# Fitting an antibody to an autophagy-related protein

The binder covered a largely helical surface where exposed phenylalanines and leucines lay beside an acidic stretch. This surface belonged to an autophagy-related protein from an unclassified Symploca, possibly a single domain of it, and the binder was an antibody Fv.

Target: MHFEVRFADFLKMLSKYPDRVPVIVEKSEGSMMPDLDKPKYFVPATLTVSAFIYTIRVRLNLAEEKDLSFLIKKKVITDISNTMETIYSEYEDEDGFLYIAYS

Starting design: VH: QVQLKESGPGLVAPSQSLSITCTVSGLTPTSNYANWVRQPPGKGLEWLGMILGAGSVYYNSTLKSRLSISKDNSKSQIFLKMNSLQTIDDARYYCVRAVTRANLLGYWGQGTLVTVSA VL: QAVVTQESALTTSPGETVTLTCRSSTGAVTAGNFANWVQEKPDHLFTGLIGATSHRVPGVPARFSGSLIGDKAALTITGAQTEDEAIYFCALGIGDDWVFGGGTKLTVL

Co-folded model of the target and the binder:
Amino acid sequence: MHFEVRFADFLKMLSKYPDRVPVIVEKSEGSMMPDLDKPKYFVPATLTVSAFIYTIRVRLNLAEEKDLSFLIKKKVITDISNTMETIYSEYEDEDGFLYIAYS
Amino acid sequence: QVQLKESGPGLVAPSQSLSITCTVSGLTPTSNYANWVRQPPGKGLEWLGMILGAGSVYYNSTLKSRLSISKDNSKSQIFLKMNSLQTIDDARYYCVRAVTRANLLGYWGQGTLVTVSA
Amino acid sequence: QAVVTQESALTTSPGETVTLTCRSSTGAVTAGNFANWVQEKPDHLFTGLIGATSHRVPGVPARFSGSLIGDKAALTITGAQTEDEAIYFCALGIGDDWVFGGGTKLTVL
Repeated sequence: MHFEVRFADFLKMLSKYPDRVPVIVEKSEGSMMPDLDKPKYFVPATLTVSAFIYTIRVRLNLAEEKDLSFLIKKKVITDISNTMETIYSEYEDEDGFLYIAYS
Repeated sequence: QVQLKESGPGLVAPSQSLSITCTVSGLTPTSNYANWVRQPPGKGLEWLGMILGAGSVYYNSTLKSRLSISKDNSKSQIFLKMNSLQTIDDARYYCVRAVTRANLLGYWGQGTLVTVSA
Repeated sequence: QAVVTQESALTTSPGETVTLTCRSSTGAVTAGNFANWVQEKPDHLFTGLIGATSHRVPGVPARFSGSLIGDKAALTITGAQTEDEAIYFCALGIGDDWVFGGGTKLTVL
């Protein structure tokens, strides 16, 4: 389904969480990782990608030696020192959420 | 620390098209949203549109039919195209970048003056 | 046709507190209008001050604050300085547009 978000609705959404970014986290297709019990997060805008990866590791209860990667549109995020706001502003979807897959 | 530089034609003949390029340099701010804003001589500010990081654009509702905003992230460039210029379009045109998701009009370029010769 | 209205001019003195206001013709200004405040100094030097009603742009002096007062957005300068003499624009998101006010010329004497 394709929705056209009006400018007023875009600003209203931003105004609700000016210091946080809305994120949907889901398992990458074909990944052997555990399922995540909660897909929707409102993460601090200043949080680094690496810090959010750690948050998801904890929620997945991963062994310390297991690597976890984030993907956006099937591309692995390699510069994990970026903030969540930076990647949100680059890759946000039409519905106002950033979609991240883990693998 | 971000720098915005508008580059445009200066002088445009009536009924012709305007193309302006905004080049972004320096440390990238935390937001990739950008706006175009103009100021006619001796008048206030008029918003033209805002482009999101992925390339979706919100346009000024009264000017929409004459405007096209685009970007090339690989070149750190934002483009404004405006068709069918008339003398009422004389203005200084500004590239305006968000700083954070809360500060959508935070960083301004010096602007480039566009004059439509009669 | 939304119109955003600001005082055309205000005069203050160094050390005084001054408040500039921003009214919408369409109704009370709320957080959803995402008020932004912008300062213009000579020769076309524009600087963003406040976004999302009250969020200061990094590096902007703490004497600048944004709020909602009654039905309006407001920019308050607590302890005005001579370098604050400038034109101040507000912008509100209304309908499908950013709508700028006409600007307030602040004189600091």

Every structure and every shift in binding came from computation, not experiment. Binder residues are marked HC (heavy chain) or LC (light chain) and numbered sequentially along each chain; unmarked residues are the target's. Each mutant was built on, and compared with, the template, the best design up to that point.

## Mutant 1

The mutations were HC Tyr33 to Val, HC Leu52 to Ser, HC Tyr58 to Phe and LC Asp96 to Lys. The original HC residues all touched Phe10, with the tyrosines also hydrogen bonding to Glu92 and the Val5 backbone, respectively. LC Asp96 paired with Arg6.

Predicted affinity was lower, and no reliable binding mode emerged. Lost hydrogen bonds or a positive charge facing Arg6 could have been responsible.

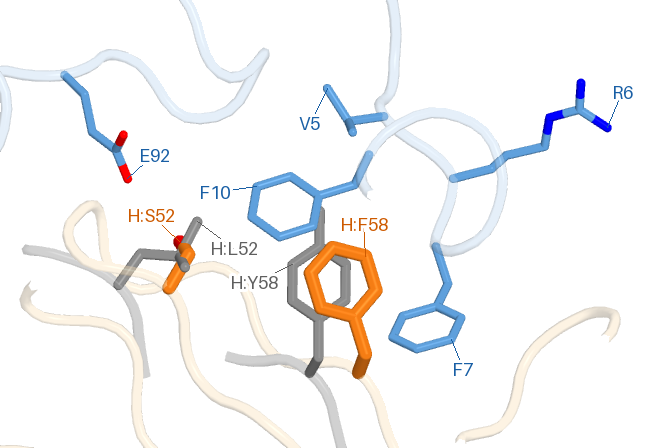
HC Tyr58 to Phe and HC Leu52 to Ser near Val5, Phe10 and Glu92, with old side chains gray, new ones orange and target residues blue. Each close-up shows one of several predicted models, with close polar atoms joined by dashes; the description keeps to bonds found in a majority of the models.

## Mutant 2

This mutant combined HC Tyr33 to Arg, HC Arg101 to Ile, LC Phe34 to Ala and LC Asp97 to Asn. HC Tyr33 had bonded to Glu92, and HC Arg101 to the Tyr17 and Arg20 backbone. LC Phe34 had covered Leu11, Leu14 and Ser15, while LC Asp97 grazed Phe7.

Predicted binding was stronger, making this the template. HC Arg33 formed a salt bridge with Glu92 and a hydrogen bond to Tyr88, HC Ile101 lay against Val21, Glu85 and Tyr88, and LC Ala34 kept Leu11. The new charge pair plausibly helped, though no mutation was tested alone.

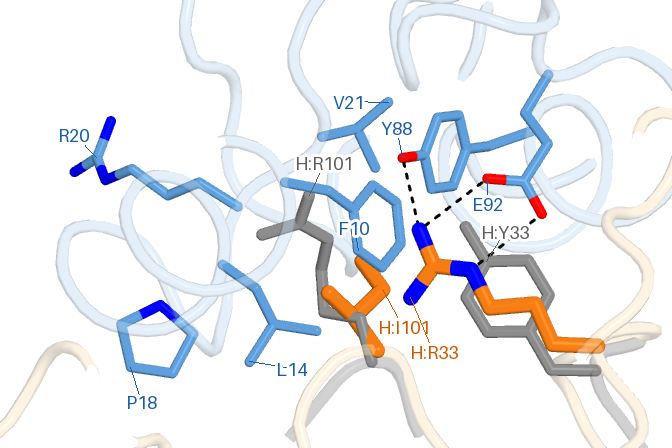
HC Arg101 to Ile and HC Tyr33 to Arg near Val21, Tyr88 and Glu92.

## Mutant 3

HC Arg33 to Gln altered the partner of Glu92, and HC Ser56 to Tyr a neighbor of Glu94. LC Gly32 to Glu changed a residue skimming Lys12, and LC Asp96 to Glu lengthened the partner of Arg6.

The mutant ranked lower. HC Tyr56 reached Glu4, LC Glu32 met Lys12 and LC Glu96 still paired with Arg6. However, HC Gln33 kept only a hydrogen bond to Glu92, and its lost charge and Phe10 packing may have outweighed the additions.

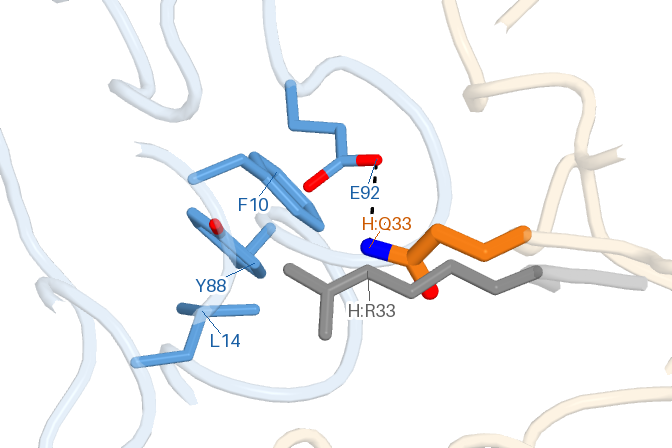
HC Arg33 to Gln near Phe10, Tyr88 and Glu92.

## Mutant 4

Here the mutations were HC Met50 to Val, HC Thr100 to Arg, LC Asp96 to Val and LC Trp98 to Thr. In order, the old residues contacted Phe10, Glu85 (faintly), Arg6, and Phe7 with Leu11.

Predicted affinity decreased sharply, and the antibody could not be placed with confidence. Shrinking two hydrophobic side chains while removing a salt bridge was probably too costly.

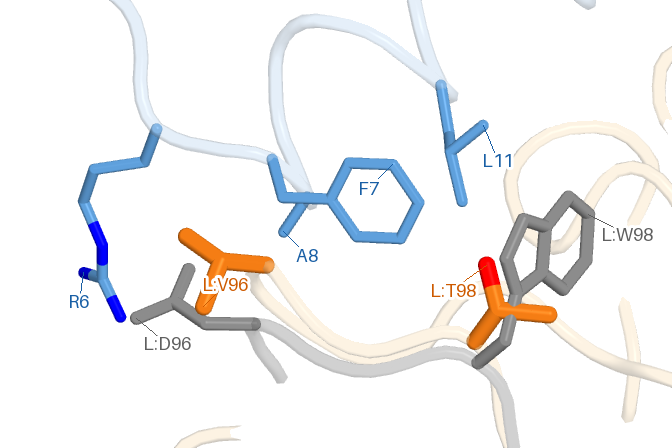
LC Asp96 to Val and LC Trp98 to Thr, laid onto the template's pose near Arg6, Phe7 and Leu11.

## Mutant 5

HC Arg33 to His was paired with LC Trp98 to Leu. The arginine had engaged Phe10, Tyr88 and Glu92, and the tryptophan Phe7 and Leu11.

Predicted binding was weaker. LC Leu98 retained only Phe7. HC His33 still touched Phe10 and hydrogen bonded to Glu92, but the salt bridge was gone, again suggesting that a full positive charge mattered there.

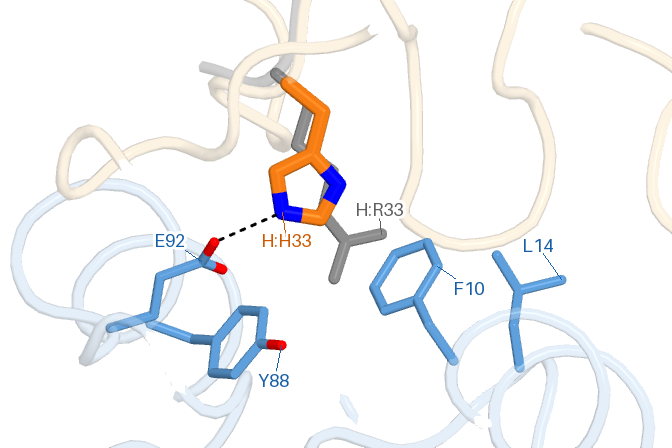
HC Arg33 to His near Phe10, Tyr88 and Glu92.

## Mutant 6

The mutations were HC Arg33 to Val, HC Ala54 to Glu, HC Ile101 to Lys and HC Leu104 to Met. Their main contacts had been, respectively, Glu92, the fringe of Glu90 to Glu92, Val21 with Tyr88, and Leu14.

This mutant ranked far lower and gave no dependable pose. Removing a positive charge and adding a negative one probably suited the acidic stretch poorly.

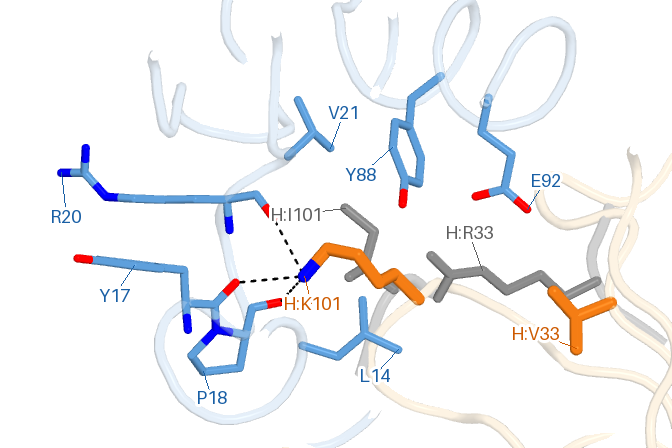
HC Ile101 to Lys and HC Arg33 to Val near Val21, Tyr88 and Glu92.

## Mutant 7

HC Thr30 to Arg replaced a hydrogen-bond partner of Glu85, and LC Ala52 to Pro a residue just brushing Leu14 and Pro18.

Predicted affinity increased, and both mutations entered the template. HC Arg30 formed a salt bridge with Glu85, while LC Pro52 rested on Ser15 and Pro18. Either the charge match or the closer packing could explain the gain.

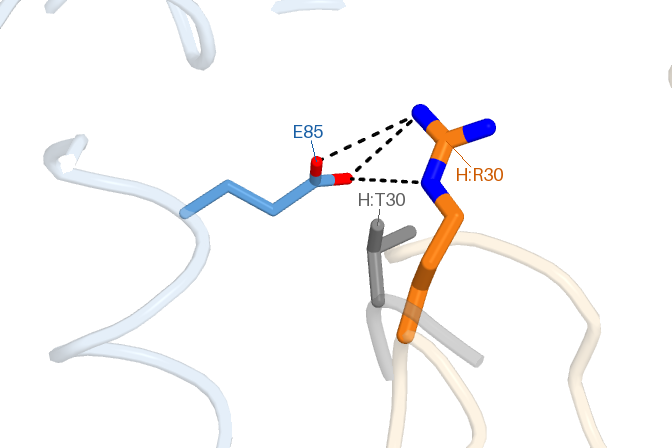
HC Thr30 to Arg beside Glu85.

## Mutant 8

This mutant carried HC Gly53 to Tyr, HC Ile101 to Arg, LC Asn97 to Asp and LC Trp98 to Leu. The glycine's backbone had bonded to Glu92, and the isoleucine touched Arg20, Val21 and Tyr88. Both LC residues lay by Phe7, the tryptophan also reaching Leu11.

Predicted binding was much weaker. HC Arg101 gained backbone hydrogen bonds, but HC Tyr53 traded the Glu92 bond for contact with Glu90, and the Glu85 salt bridge disappeared. The bulky ring may have displaced the neighboring loops.

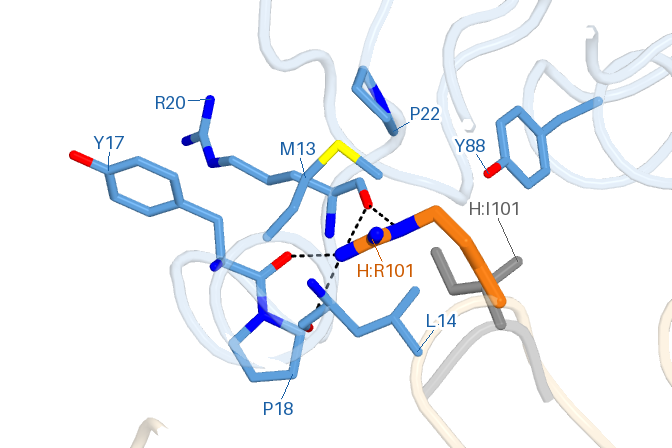
HC Ile101 to Arg near Leu14, Tyr17, Arg20 and Tyr88.

## Mutant 9

The mutations were HC Gly53 to Arg, HC Ala54 to Tyr, HC Tyr58 to Leu and HC Leu104 to Pro. The old residues had met, in order, Glu92, Asp93 with Glu94, Val5 to Phe7 with Phe10, and Leu14.

Predicted affinity was far lower, with the binding mode unresolved. Crowding at the acidic loop, loss of the broad HC Tyr58 contact and a backbone-restricting proline were all possible causes.

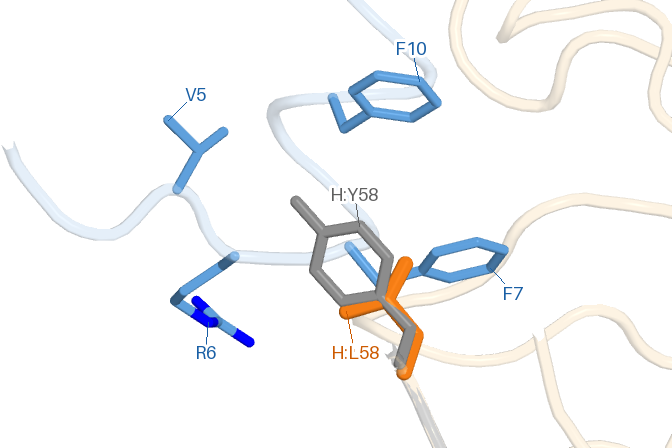
HC Tyr58 to Leu, laid onto the template's pose near Val5, Arg6, Phe7 and Phe10.

## Mutant 10

HC Leu52 to Ile reshaped a side chain on Phe10, and LC Gly93 to Asn enlarged a residue barely reaching Leu11.

The mutant ranked much lower. HC Ile52 kept Phe10 and LC Asn93 pressed on Leu11, while HC Tyr58 lost Val5 and LC Ala34 lost Leu11. These small shifts did not explain so large a drop.

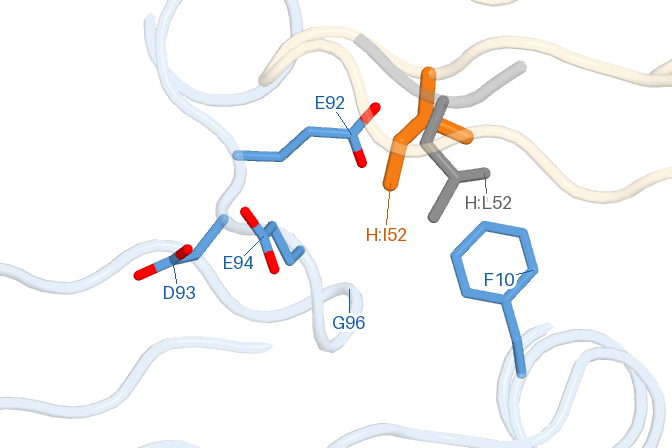
HC Leu52 to Ile near Phe10, Glu92 and Glu94.

## Mutant 11

LC Gly32 to Arg came with LC Pro52 to Gly. The glycine had grazed Leu11 and Lys12, and the proline had packed against Ser15 and Pro18.

Predicted affinity decreased steeply. LC Arg32 put a positive charge beside Lys12, and LC Gly52 held no lasting contact. Added bulk, repulsion and lost packing may each have contributed.

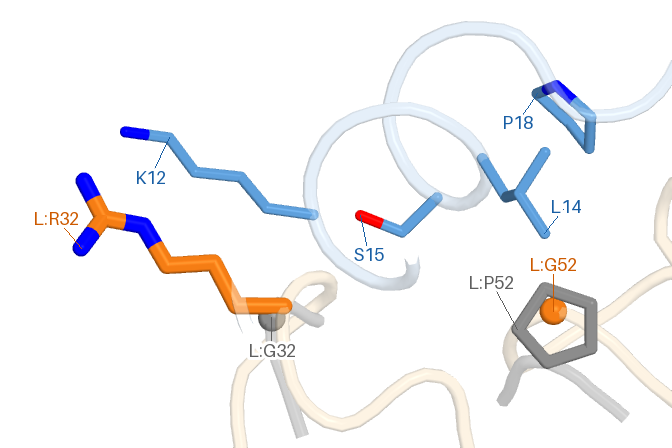
LC Gly32 to Arg and LC Pro52 to Gly near Lys12, Ser15 and Pro18.

## Mutant 12

HC Ile101 to Arg and LC Trp98 to Leu were made together. The isoleucine had touched Arg20, Val21 and Tyr88, and the tryptophan Phe7 and Leu11.

Predicted affinity was higher, and this became the template. HC Arg101 lay along Leu14, Val21, Pro22, Glu85 and Tyr88 and bonded to the Tyr17 and Arg20 backbone, while LC Leu98 kept Phe7. Arginine's long, polar-tipped side chain probably suited this site, so mutant 2 may have gained despite losing it. Mutant 8 had contained both mutations, which traced its decline to HC Tyr53, LC Asp97 or both.

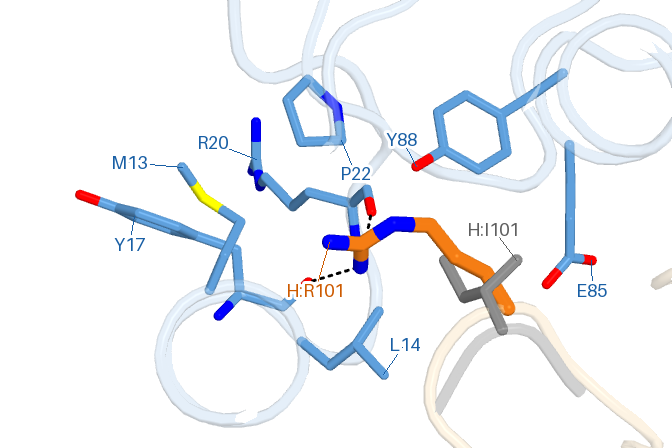
HC Ile101 to Arg near Tyr17, Arg20, Pro22 and Glu85.

## Mutant 13

The mutations were HC Arg30 to Thr, HC Asn32 to Pro, HC Gly53 to Tyr and LC His55 to Asn. The HC residues had bonded to Glu85, Ser89 and the Glu92 backbone, respectively, and the histidine touched Pro18.

Predicted binding was far weaker. LC Asn55 kept Pro18 and HC Tyr53 lay on Glu90 and Tyr91, but those polar links to the target all vanished, which likely explained the decline.

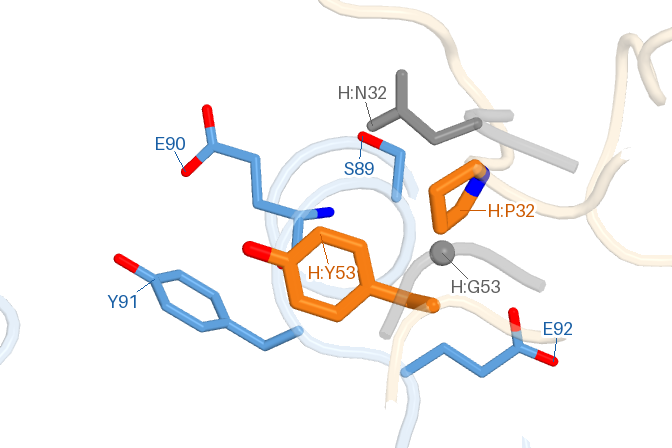
HC Gly53 to Tyr and HC Asn32 to Pro near Ser89, Glu90 and Glu92.

## Mutant 14

HC Tyr58 to Gly and HC Arg101 to Gly removed broad contacts around Phe7 and Val21, respectively. LC Ala31 to Gly changed a residue bonded through its backbone to Ser15, and LC Gly95 to Thr one skimming Phe7 and Ala8.

The mutant ranked far lower, with no trustworthy placement. Deleting two large interface side chains was the likeliest cause.

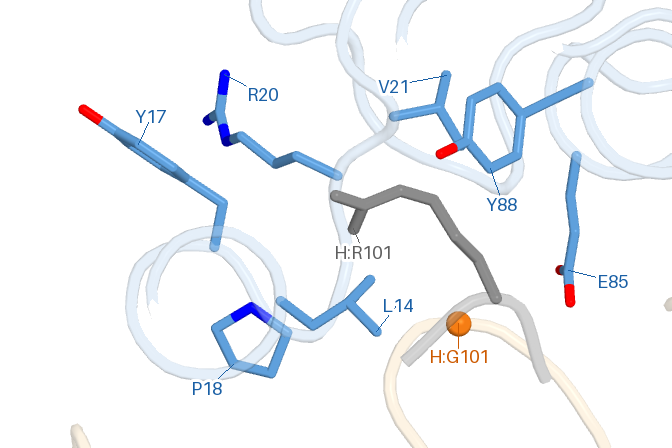
HC Arg101 to Gly near Tyr17, Arg20, Val21 and Glu85.

## Mutant 15

HC Leu52 to Arg accompanied HC Gly53 to Leu. The leucine had spanned Phe10 and Glu92 to Glu94, and the glycine had made a backbone hydrogen bond with Glu92.

Predicted affinity was much lower. HC Arg52 paired with Glu92 but left Phe10, HC Leu53 lost the backbone bond, and HC Asn32 lost Ser89. A new salt bridge apparently could not replace the loop's close fit.

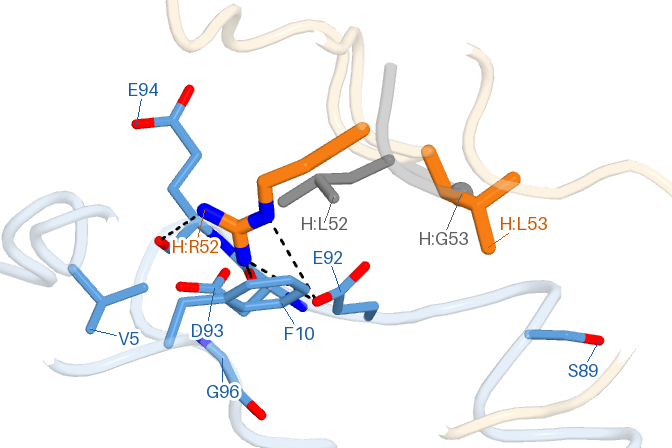
HC Leu52 to Arg and HC Gly53 to Leu near Phe10, Ser89 and Glu92.

## Mutant 16

LC Ala31 to Gly and LC Gly32 to Asp altered a backbone partner of Ser15 and a residue grazing Leu11, Lys12 and Ser15.

Predicted binding was much weaker. LC Gly31 kept its bond and LC Asp32 touched Lys12 without a salt bridge, while distant HC hydrogen bonds to Ser89 and Glu92 were lost. Since either charge at LC position 32 had accompanied a decline, bulk there may have shifted the antibody.

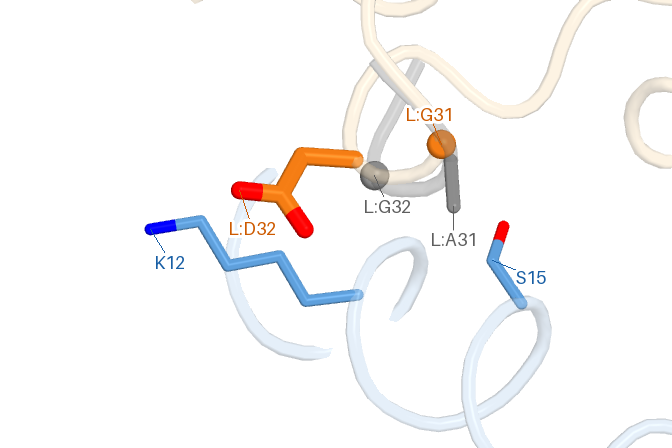
LC Gly32 to Asp and LC Ala31 to Gly near Lys12 and Ser15.

## What the predictions favored

Mutant 12 was the best design, ranking far higher than the start, with a confidently modelled interface. It carried HC Arg30, HC Arg33, LC Ala34, LC Pro52, LC Asn97 and LC Leu98, with HC Arg101 restored.

Final design: VH: QVQLKESGPGLVAPSQSLSITCTVSGLTPRSNRANWVRQPPGKGLEWLGMILGAGSVYYNSTLKSRLSISKDNSKSQIFLKMNSLQTIDDARYYCVRAVTRANLLGYWGQGTLVTVSA VL: QAVVTQESALTTSPGETVTLTCRSSTGAVTAGNAANWVQEKPDHLFTGLIGPTSHRVPGVPARFSGSLIGDKAALTITGAQTEDEAIYFCALGIGDNLVFGGGTKLTVL

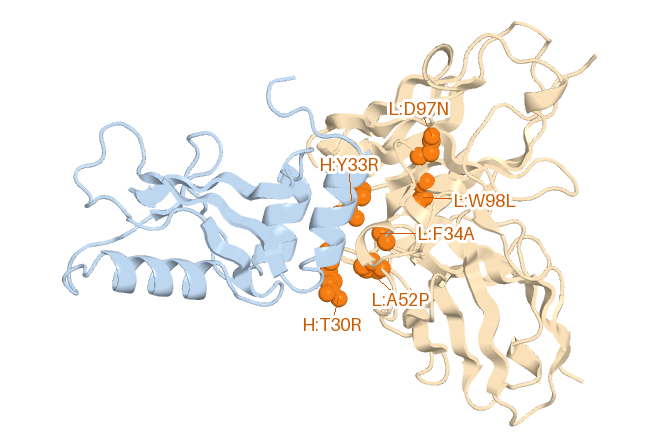
The final complex, with the target pale blue, the binder pale orange and side chains that differ from the start as orange spheres.

Because mutations always came in groups, preferences at single positions remained inferences. The predictions favored arginines at HC positions 30 and 33, pairing with Glu85 and Glu92, and at HC position 101, reaching the Tyr17 and Arg20 backbone. They favored hydrophobic cover for Phe7, Phe10 and Leu11, supplied by HC Leu52, HC Tyr58, HC Leu104 and LC Leu98, along with LC Pro52 against Ser15.

They disfavored removing the charge at HC position 33, trimming HC Tyr58 and adding acid beside the target's acidic stretch. Where the chains approached closely, at HC Gly53 and LC Gly32, every mutant that added a side chain ranked lower, so the predictions favored keeping glycine.